# Substitutions in a minibinder against Mesorhizobium omp10

The target was the outer membrane lipoprotein omp10 from Mesorhizobium.

Target sequence: MTIARKLLSAAAAASLLAAAACTTTGPSEPPAAAAPKGVEGNWIDGTGQAVSTFSSGKYTTVAAQTGEKFAEGTYTMTGATSLEITGTSLIRQTPIHTNCLLVSINQLNCTDAAGKNFVFTRRS

Starting binder sequence: MTKKEQRALRRQVERIHRYLLRLGPKSKALRKAISVSKNLLVVLKEPDINENEEDIIKYLVRMLTAIMASN

The predicted pose of the binder on its target:
């Protein structure tokens, strides 16, 4: 093979490595409009009647229309996309123990203490 | 929520809804209460109500009861 192989000379290979190391510190770091928020923010349940908020380790759930508090407690990340909620239902006056997975930036898939599944959708 | 508790609560909401319909939609609060009780009857037919939904349902029943008491 002719000329193309000569251009492959060792200098080119070394340059390629240096360029890759210097210029690809991450393929296209986003984030233009809005950075991902992780789990923090406001989330709405499937009924649309309650808003749950995760902020700085605190968890609350309030009525969407009135702001009356239904539940409060704390959450802890148990993995990169998993979390555990521990708290109290102020309506039932009983403990809450819920595990959730952040399956996309806008969806939490959760399981309550009785093993029943539900979904939170990001409101903001 | 147990199935027995769910049936009892559904019957309670049915009674409330019928009462509110007899009063009629003569105020913003009553129109909202009629709509809320109708939607609760739909939710209370679902087979697997989780603890989060249970809290919402019980809160709304308290609210409806208070509206009835003021009319």
């Amino acid at each position: 093979m002719t000329i193309a192989r000569k251009l492959l000379s060792a200098a080119a290979a070394a340059s390629l490595l240096a360029a890759a190391a210097c210029t690809t510190t991450g393929p296209s770091e986003p984030p233009a409009a809005a950075a991902p928020k992780g789990v923090e923010g406001n989330w709405i349940d499937g009924t649309g009647q309650a808003v749950s908020t995760f902020s700085s380790g605190k968890y609350t759930t309030v009525a969407a229309q009135t702001g009356e508090k239904f539940a409060e407690g704390t959450y802890t990340m148990t993995g990169a996309t998993s979390l555990e909620i521990t708290g109290t239902s102020l309506i039932r006056q009983t403990p809450i123990h819920t595990n959730c997975l952040l399956v996309s930036i806008n969806q939490l898939n959760c399981t309550d203490a009785a093993g029943k599944n539900f979904v939170f959708t990001r409101r903001s | 929520m147990t199935k027995k508790e769910q049936r009892a609560l559904r019957r309670q909401v049915e009674r409330i809804h019928r009462y509110l319909l007899r009063l009629g939609p003569k105020s913003k609060a009553l129109r909202k209460a009629i709509s809320v009780s109708k939607n609760l009857l739909v939710v209370l037919k679902e087979p697997d109500i989780n603890e989060n939904e249970e809290d919402i349902i019980k809160y709304l029943v308290r609210m409806l009861t208070a509206i009835m008491a003021s009319n």

Every structure and binding outcome described here was predicted by computation rather than measured.

1. The first variant combined I49→D and R62→Y in the starting binder, whose I49 had grazed target K116 and whose R62 had grazed target I91. The pair greatly reduced predicted binding, so the start remained the working design. The variant could not be placed reliably on the target, and neither substitution could be singled out.

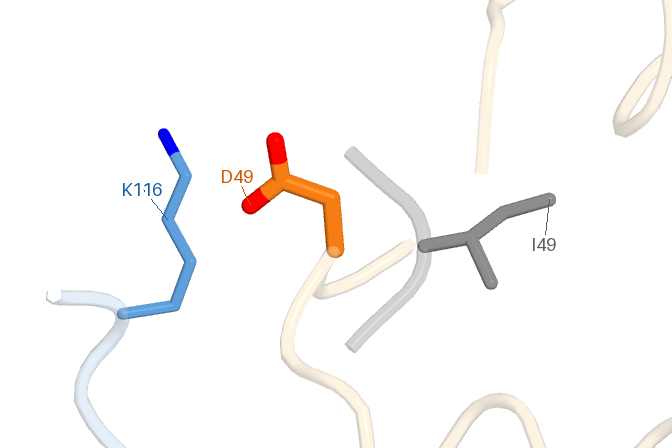
I49→D beside target K116, with the old side chain gray, the new one orange and the target blue. These views use one predicted model apiece and draw its polar contacts as dashes; the text follows the consensus of the predictions, so the two can differ.

2. K32→R changed a residue without steady target contact, and E51→D one that formed a salt bridge with target R92 and a backbone hydrogen bond with target D112. The predicted effect was essentially neutral, and neither was kept. The binder shifted and its R32 met target Q65, while D51 preserved the glutamate's contacts, suggesting that a shorter acid could serve.

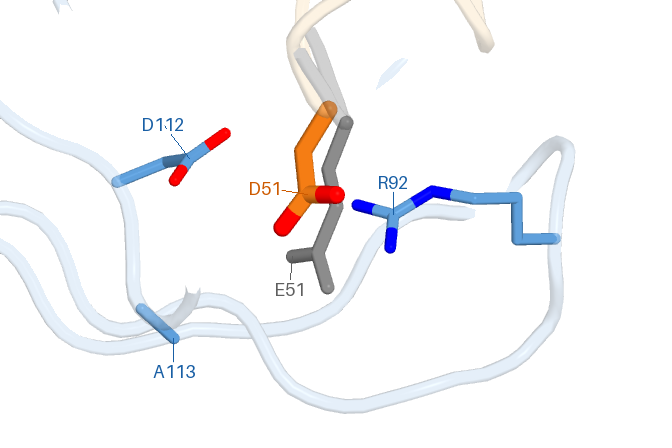
E51→D with target R92, D112 and A113, the old binder superimposed on the new pose.

3. M63→R replaced a helix 3 methionine that had no consistent contact with the target. A large enhancement of predicted binding followed, and this became the working design. The binder shifted, with R63 just reaching target Q65 and T66. Arginine may have suited this polar loop better, although such faint contacts hardly explained the size of the gain.

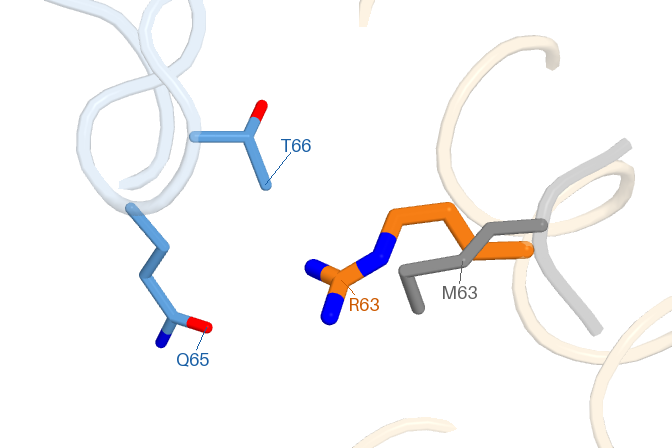
M63→R beside target Q65 and T66.

4. N52→H and D55→Y were made together in helix 3. N52 had brushed target D45, T61 and F120, while D55 had hydrogen-bonded to target S89, rested against I91 and formed a salt bridge with R92. The variant was predicted to be a far looser partner and was discarded. No dependable binding arrangement emerged, possibly because tyrosine could not replace the aspartate's charge pairing, though the histidine may also have contributed.

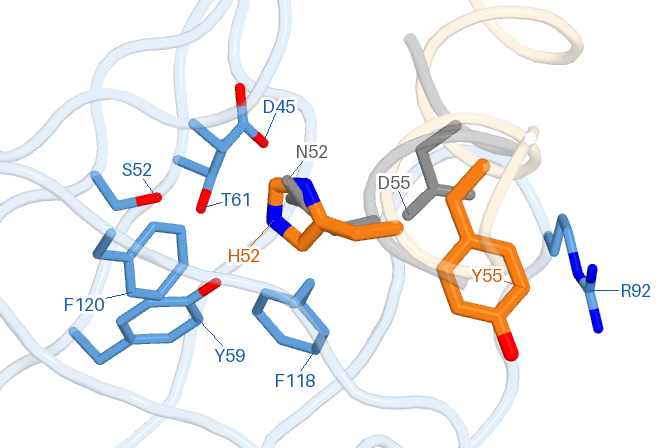
D55→Y and N52→H among target residues including D45, T61, R92 and F120.

5. N50→Q lengthened a binder loop residue that lay against target K116 and F118. It produced a large loss in predicted binding and was not kept. The variant had no reliable placement on the target. Since glutamine retains the amide and adds only a methylene group, the site appeared sensitive to side-chain length.

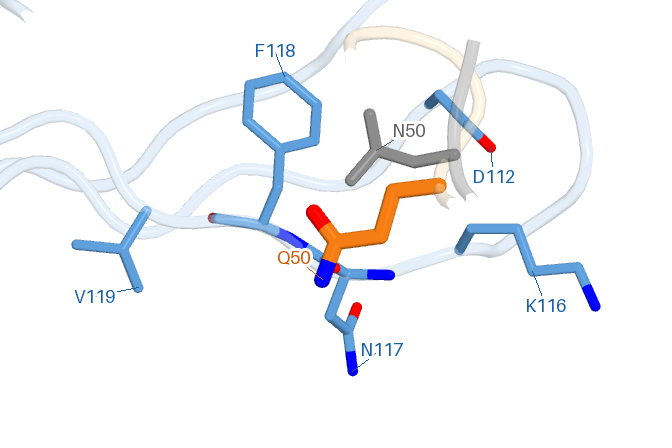
N50→Q, superimposed on the earlier pose, near target D112, K116 and F118.

6. E51→R and E53→K reversed two charges in helix 3, where E51 had engaged target R92 and D112, and E53 had skimmed target T47. They sharply reduced predicted binding and were dropped. K53 leaned on target T47, and R51 made backbone hydrogen bonds to target R92 and D112. However, the salt bridge from position 51 gave way to adjacent positive charges, a plausible cause that this pair did not isolate.

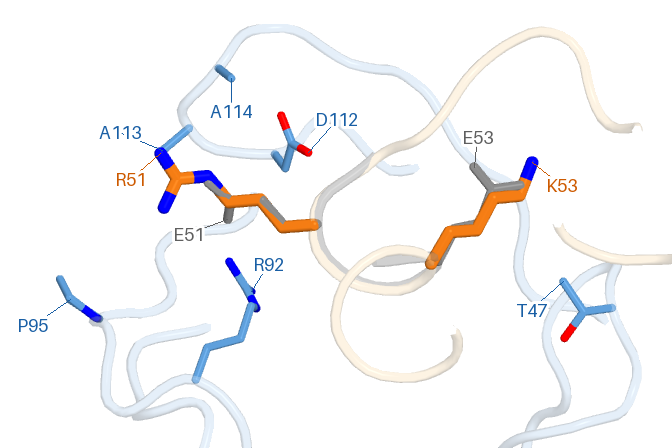
E51→R and E53→K near target T47, R92 and D112.

7. K58→I replaced a helix 3 lysine in slight contact with target I91. The prediction was favorable, and the variant became the working design. I58 settled against target I91 and R92 as the binder shifted. Binder N39 gained contact with target Q49, and binder V43 and E53 with target T47, although E51 lost its salt bridge. Removing a positive charge near target R92 may have helped, perhaps along with the closer packing.

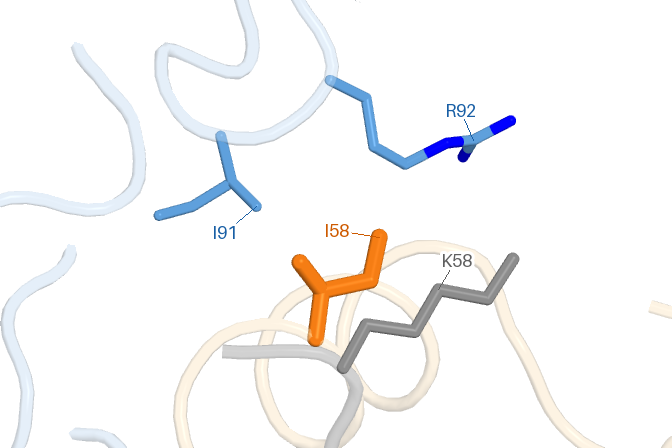
K58→I with target I91 and R92, the old binder superimposed on the new pose.

8. N39→R altered a helix 2 residue lying against target Q49, and E51→S a residue contacting target D112. Predicted binding was impaired, and neither was retained. R39 hydrogen-bonded to target Q49 and Q65, and S51 added a hydrogen bond to target D112. These contacts did not explain the decline: extra hydrogen bonds did not guarantee a better design.

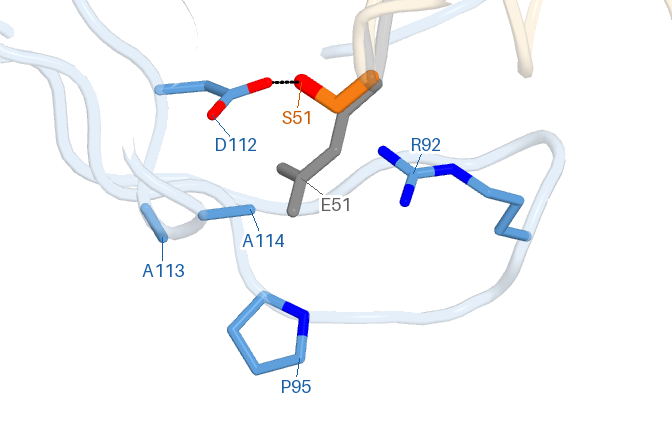
E51→S near target R92, D112 and A113.

9. N52→L replaced an asparagine that lightly touched the target's Y59, F118 and F120. The modelled binder was about as tight a partner as before, and the working design stood. L52 nestled against target D45 and F120, but binder N39, V43 and E53 lost their contacts with target Q49 and T47. Gains at this position and elsewhere may have been offset by those losses.

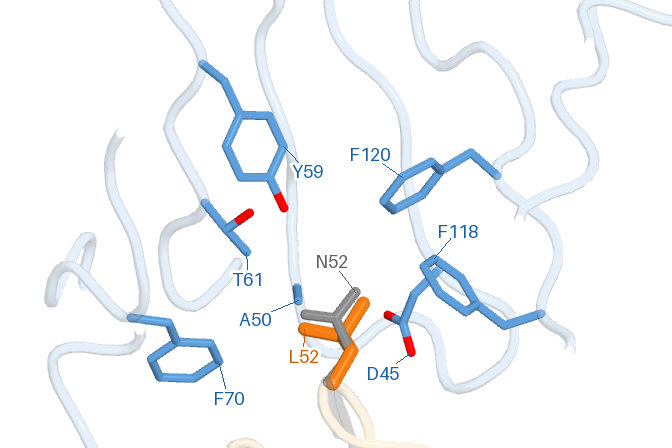
N52→L among target residues including D45, Y59, F118 and F120.

10. I58→W and L64→D changed two helix 3 residues, the first seated against target I91 and R92, the second grazing target L7. They produced a large loss in computed binding and were discarded. In a shifted pose, W58 only brushed target I91, and D64 had no steady partner. The bulky ring may have fitted poorly, or the aspartate may have destabilized the helix.

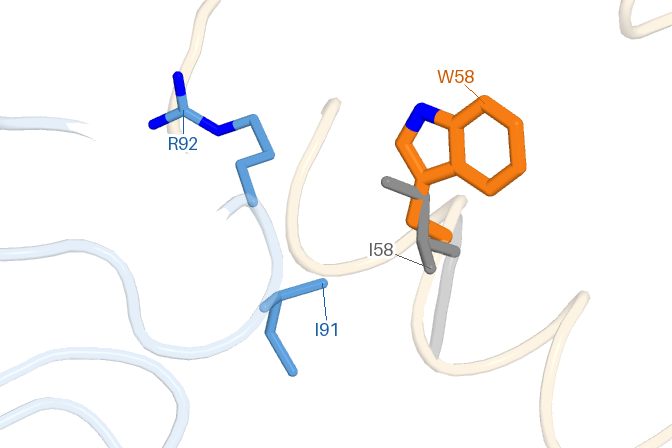
I58→W beside target I91 and R92.

11. N50→D put an acid in place of the loop amide resting on target F118. It greatly weakened predicted binding and was not kept. D50 still met F118, and binder E51 regained its salt bridge, but contacts with target T47, Q49 and K116 were lost. Because aspartate and asparagine are similar in size, the likely problem was the new charge or the missing hydrogen-bond donor.

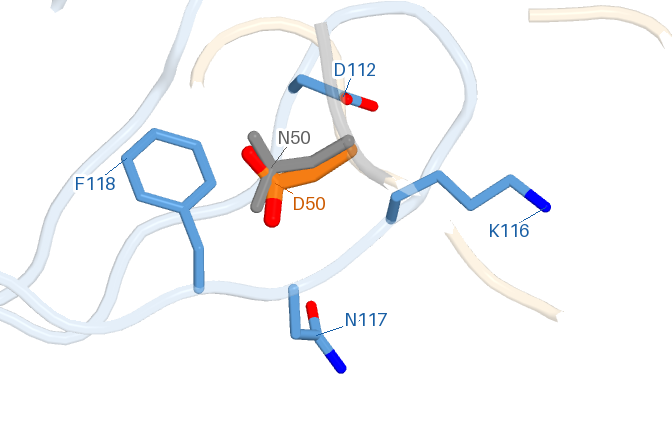
N50→D near target D112, K116 and F118.

12. V61→G and R63→H were combined in helix 3, where V61 had lain against target L7 and R63 had skimmed target Q65 and T66. The predicted effect was unfavorable, and both were dropped. Neither new residue held a steady target contact. Shorter reach could have accounted for the result, as could glycine's tendency to loosen a helix.

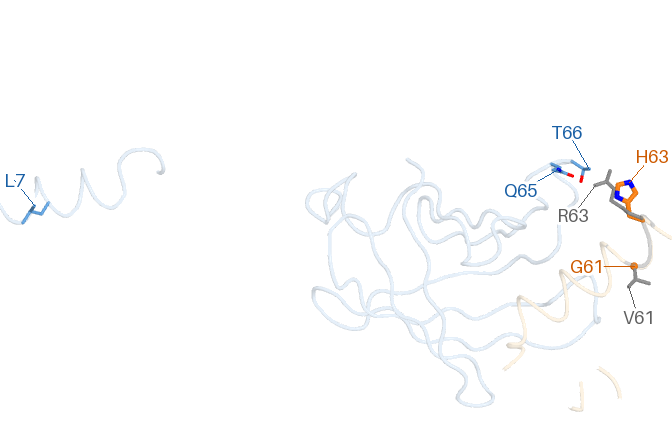
R63→H and V61→G with target L7, Q65 and T66.

13. N50→G and D55→I replaced, respectively, the asparagine against target F118 and the aspartate engaging target S89, I91 and R92. Severe impairment of predicted binding followed, and the working design stood. The binder moved, leaving G50 in faint contact with target D112 and K116, and I55 against target F70 without the hydrogen bond to S89. Either substitution may have removed an anchor.

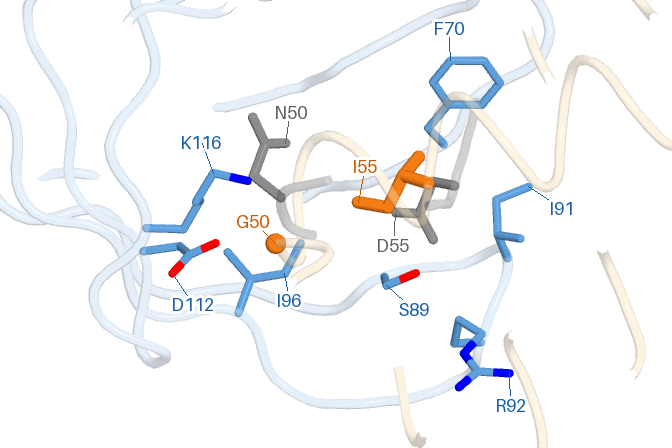
D55→I and N50→G among target residues including F70, S89, R92 and K116.

14. E53→N neutralized a residue that touched target T47 and lay near the like-charged target D45. The variant was predicted to be an essentially unchanged partner and was not adopted. N53 made no steady contact, so any relief of repulsion may have been balanced by lost packing.

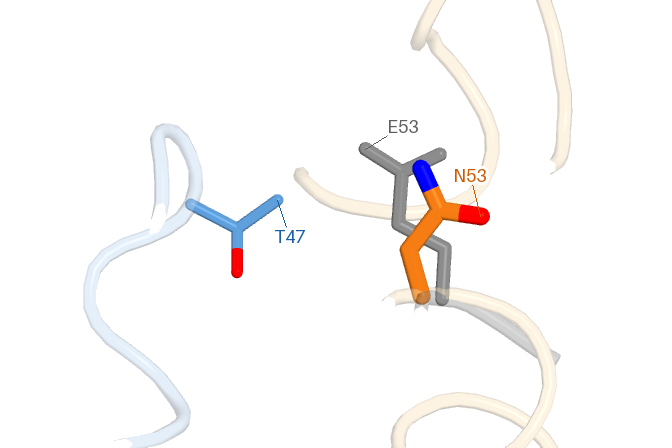
E53→N beside target T47.

15. N52→L and E53→N were next combined, replacing the asparagine near the target's aromatic residues and the glutamate near target D45 and T47. Together they produced a gain in predicted binding and entered the working design. L52 fitted against target D45, A50 and F120, N53 brushed target D45 and T47, and binder E46 also reached T47. Neither substitution had helped alone, suggesting that leucine's packing paid off once the neighboring charge was removed.

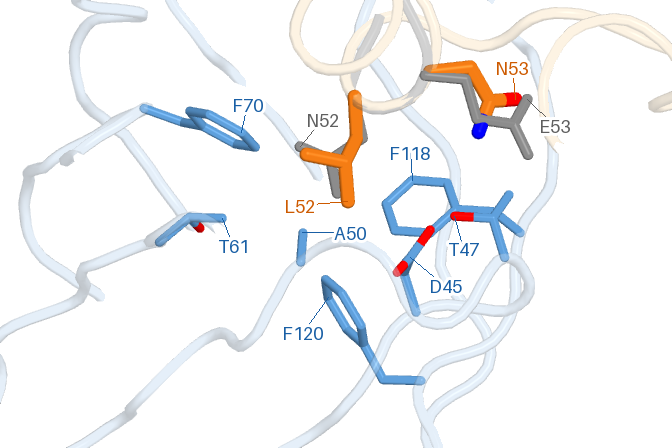
N52→L and E53→N among target residues including D45, T47, A50 and F120.

16. R10→K changed a helix 1 residue with no steady target contact, and I58→E the isoleucine against target I91 and R92. They did essentially nothing to predicted binding and were not kept. K10 remained unengaged, E58 still lay against target I91, and binder E54 gained a salt bridge with target R92. Position 58 therefore did not seem to require a hydrophobic residue.

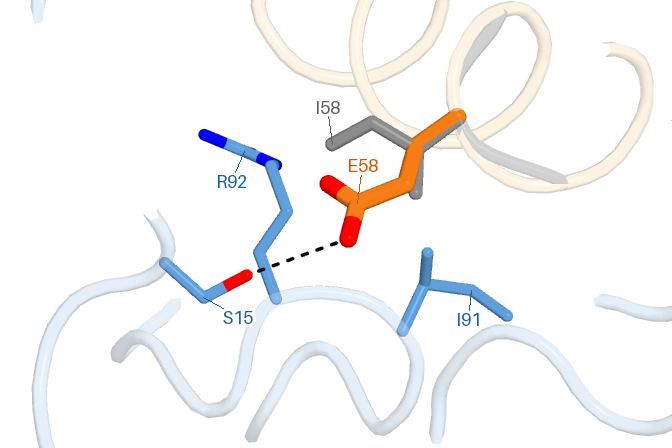
I58→E with target S15, I91 and R92, the old binder superimposed on the new pose.

17. L60→I exchanged a helix 3 leucine, in light contact with target Q49, for its isomer. The prediction was strongly unfavorable, and leucine stayed. I60 met Q49 more fully, but binder N39 lost that same partner, and binder V43 and E46 lost target T47. Branching closer to the backbone may have disturbed how the binder's helices sat together.

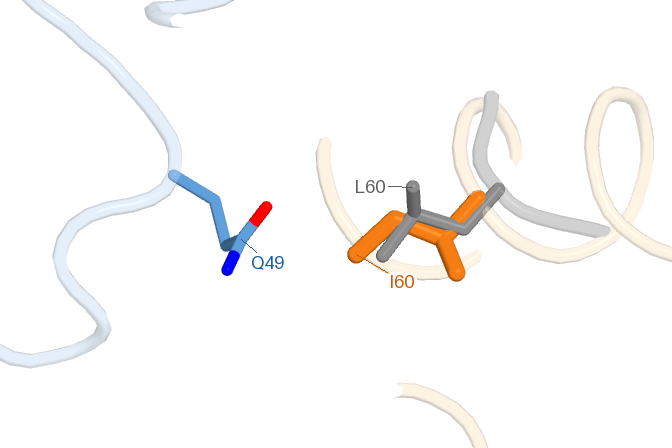
L60→I beside target Q49.

18. D48→E lengthened a binder loop acid that formed a salt bridge with target K116. No net change in predicted binding followed, and aspartate stayed. E48 rested against K116 without the salt bridge, suggesting that this charge pair was dispensable.

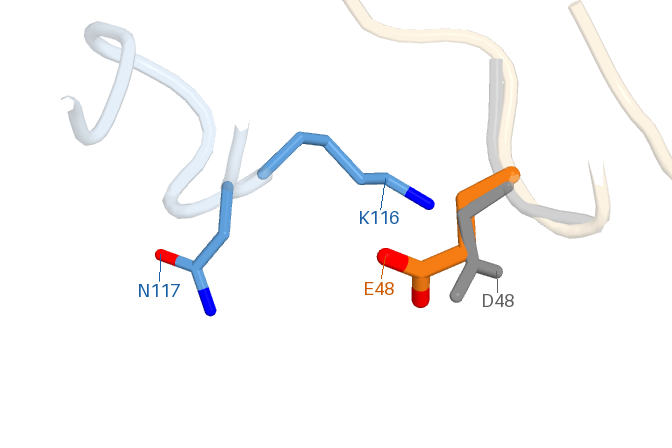
D48→E with target K116 and N117, the old binder superimposed on the new pose.

The best design overall was variant 15, which carried N52→L, E53→N, K58→I and M63→R. Its predicted binding was far better than that of the start, and its interface was modelled with confidence.

Final binder sequence: MTKKEQRALRRQVERIHRYLLRLGPKSKALRKAISVSKNLLVVLKEPDINELNEDIIIYLVRRLTAIMASN

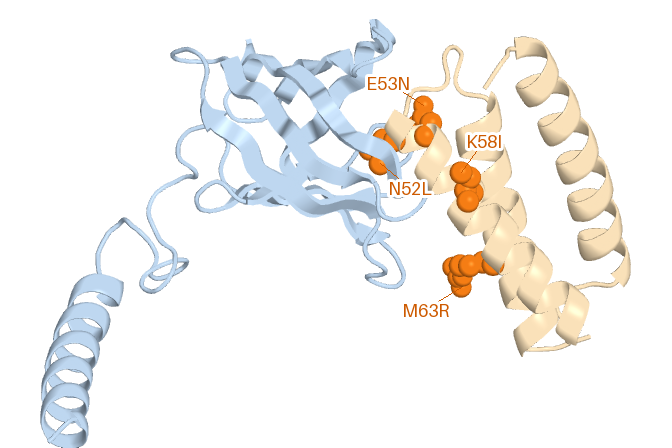
The final complex, with the target pale blue, the binder pale orange and the side chains that differ from the start as orange spheres.

The predictions favored an interface carried by binder helix 3 and the preceding loop. In that loop they favored asparagine at position 50, against target K116 and F118. In the helix they favored an acid at 51 near target R92 and aspartate at 55 beside target S89 and R92, although both positions were changed only in paired substitutions. Two unvaried residues also contributed: binder I56 met target Q49, A50 and F70, and binder Y59 lay on target A63, E68 and F70 while hydrogen-bonding to T66.

The predictions also favored leucine at 52 together with asparagine at 53, a medium-sized side chain without positive charge at 58, leucine at 60 and arginine at 63. They argued against lengthening or charging residue 50 and against isoleucine at 60. With less certainty, because the substitutions came in pairs, they disfavored positive charges at 51 and 53, hydrophobic or aromatic residues at 55, tryptophan at 58, glycine at 50 or 61, and aspartate at 64.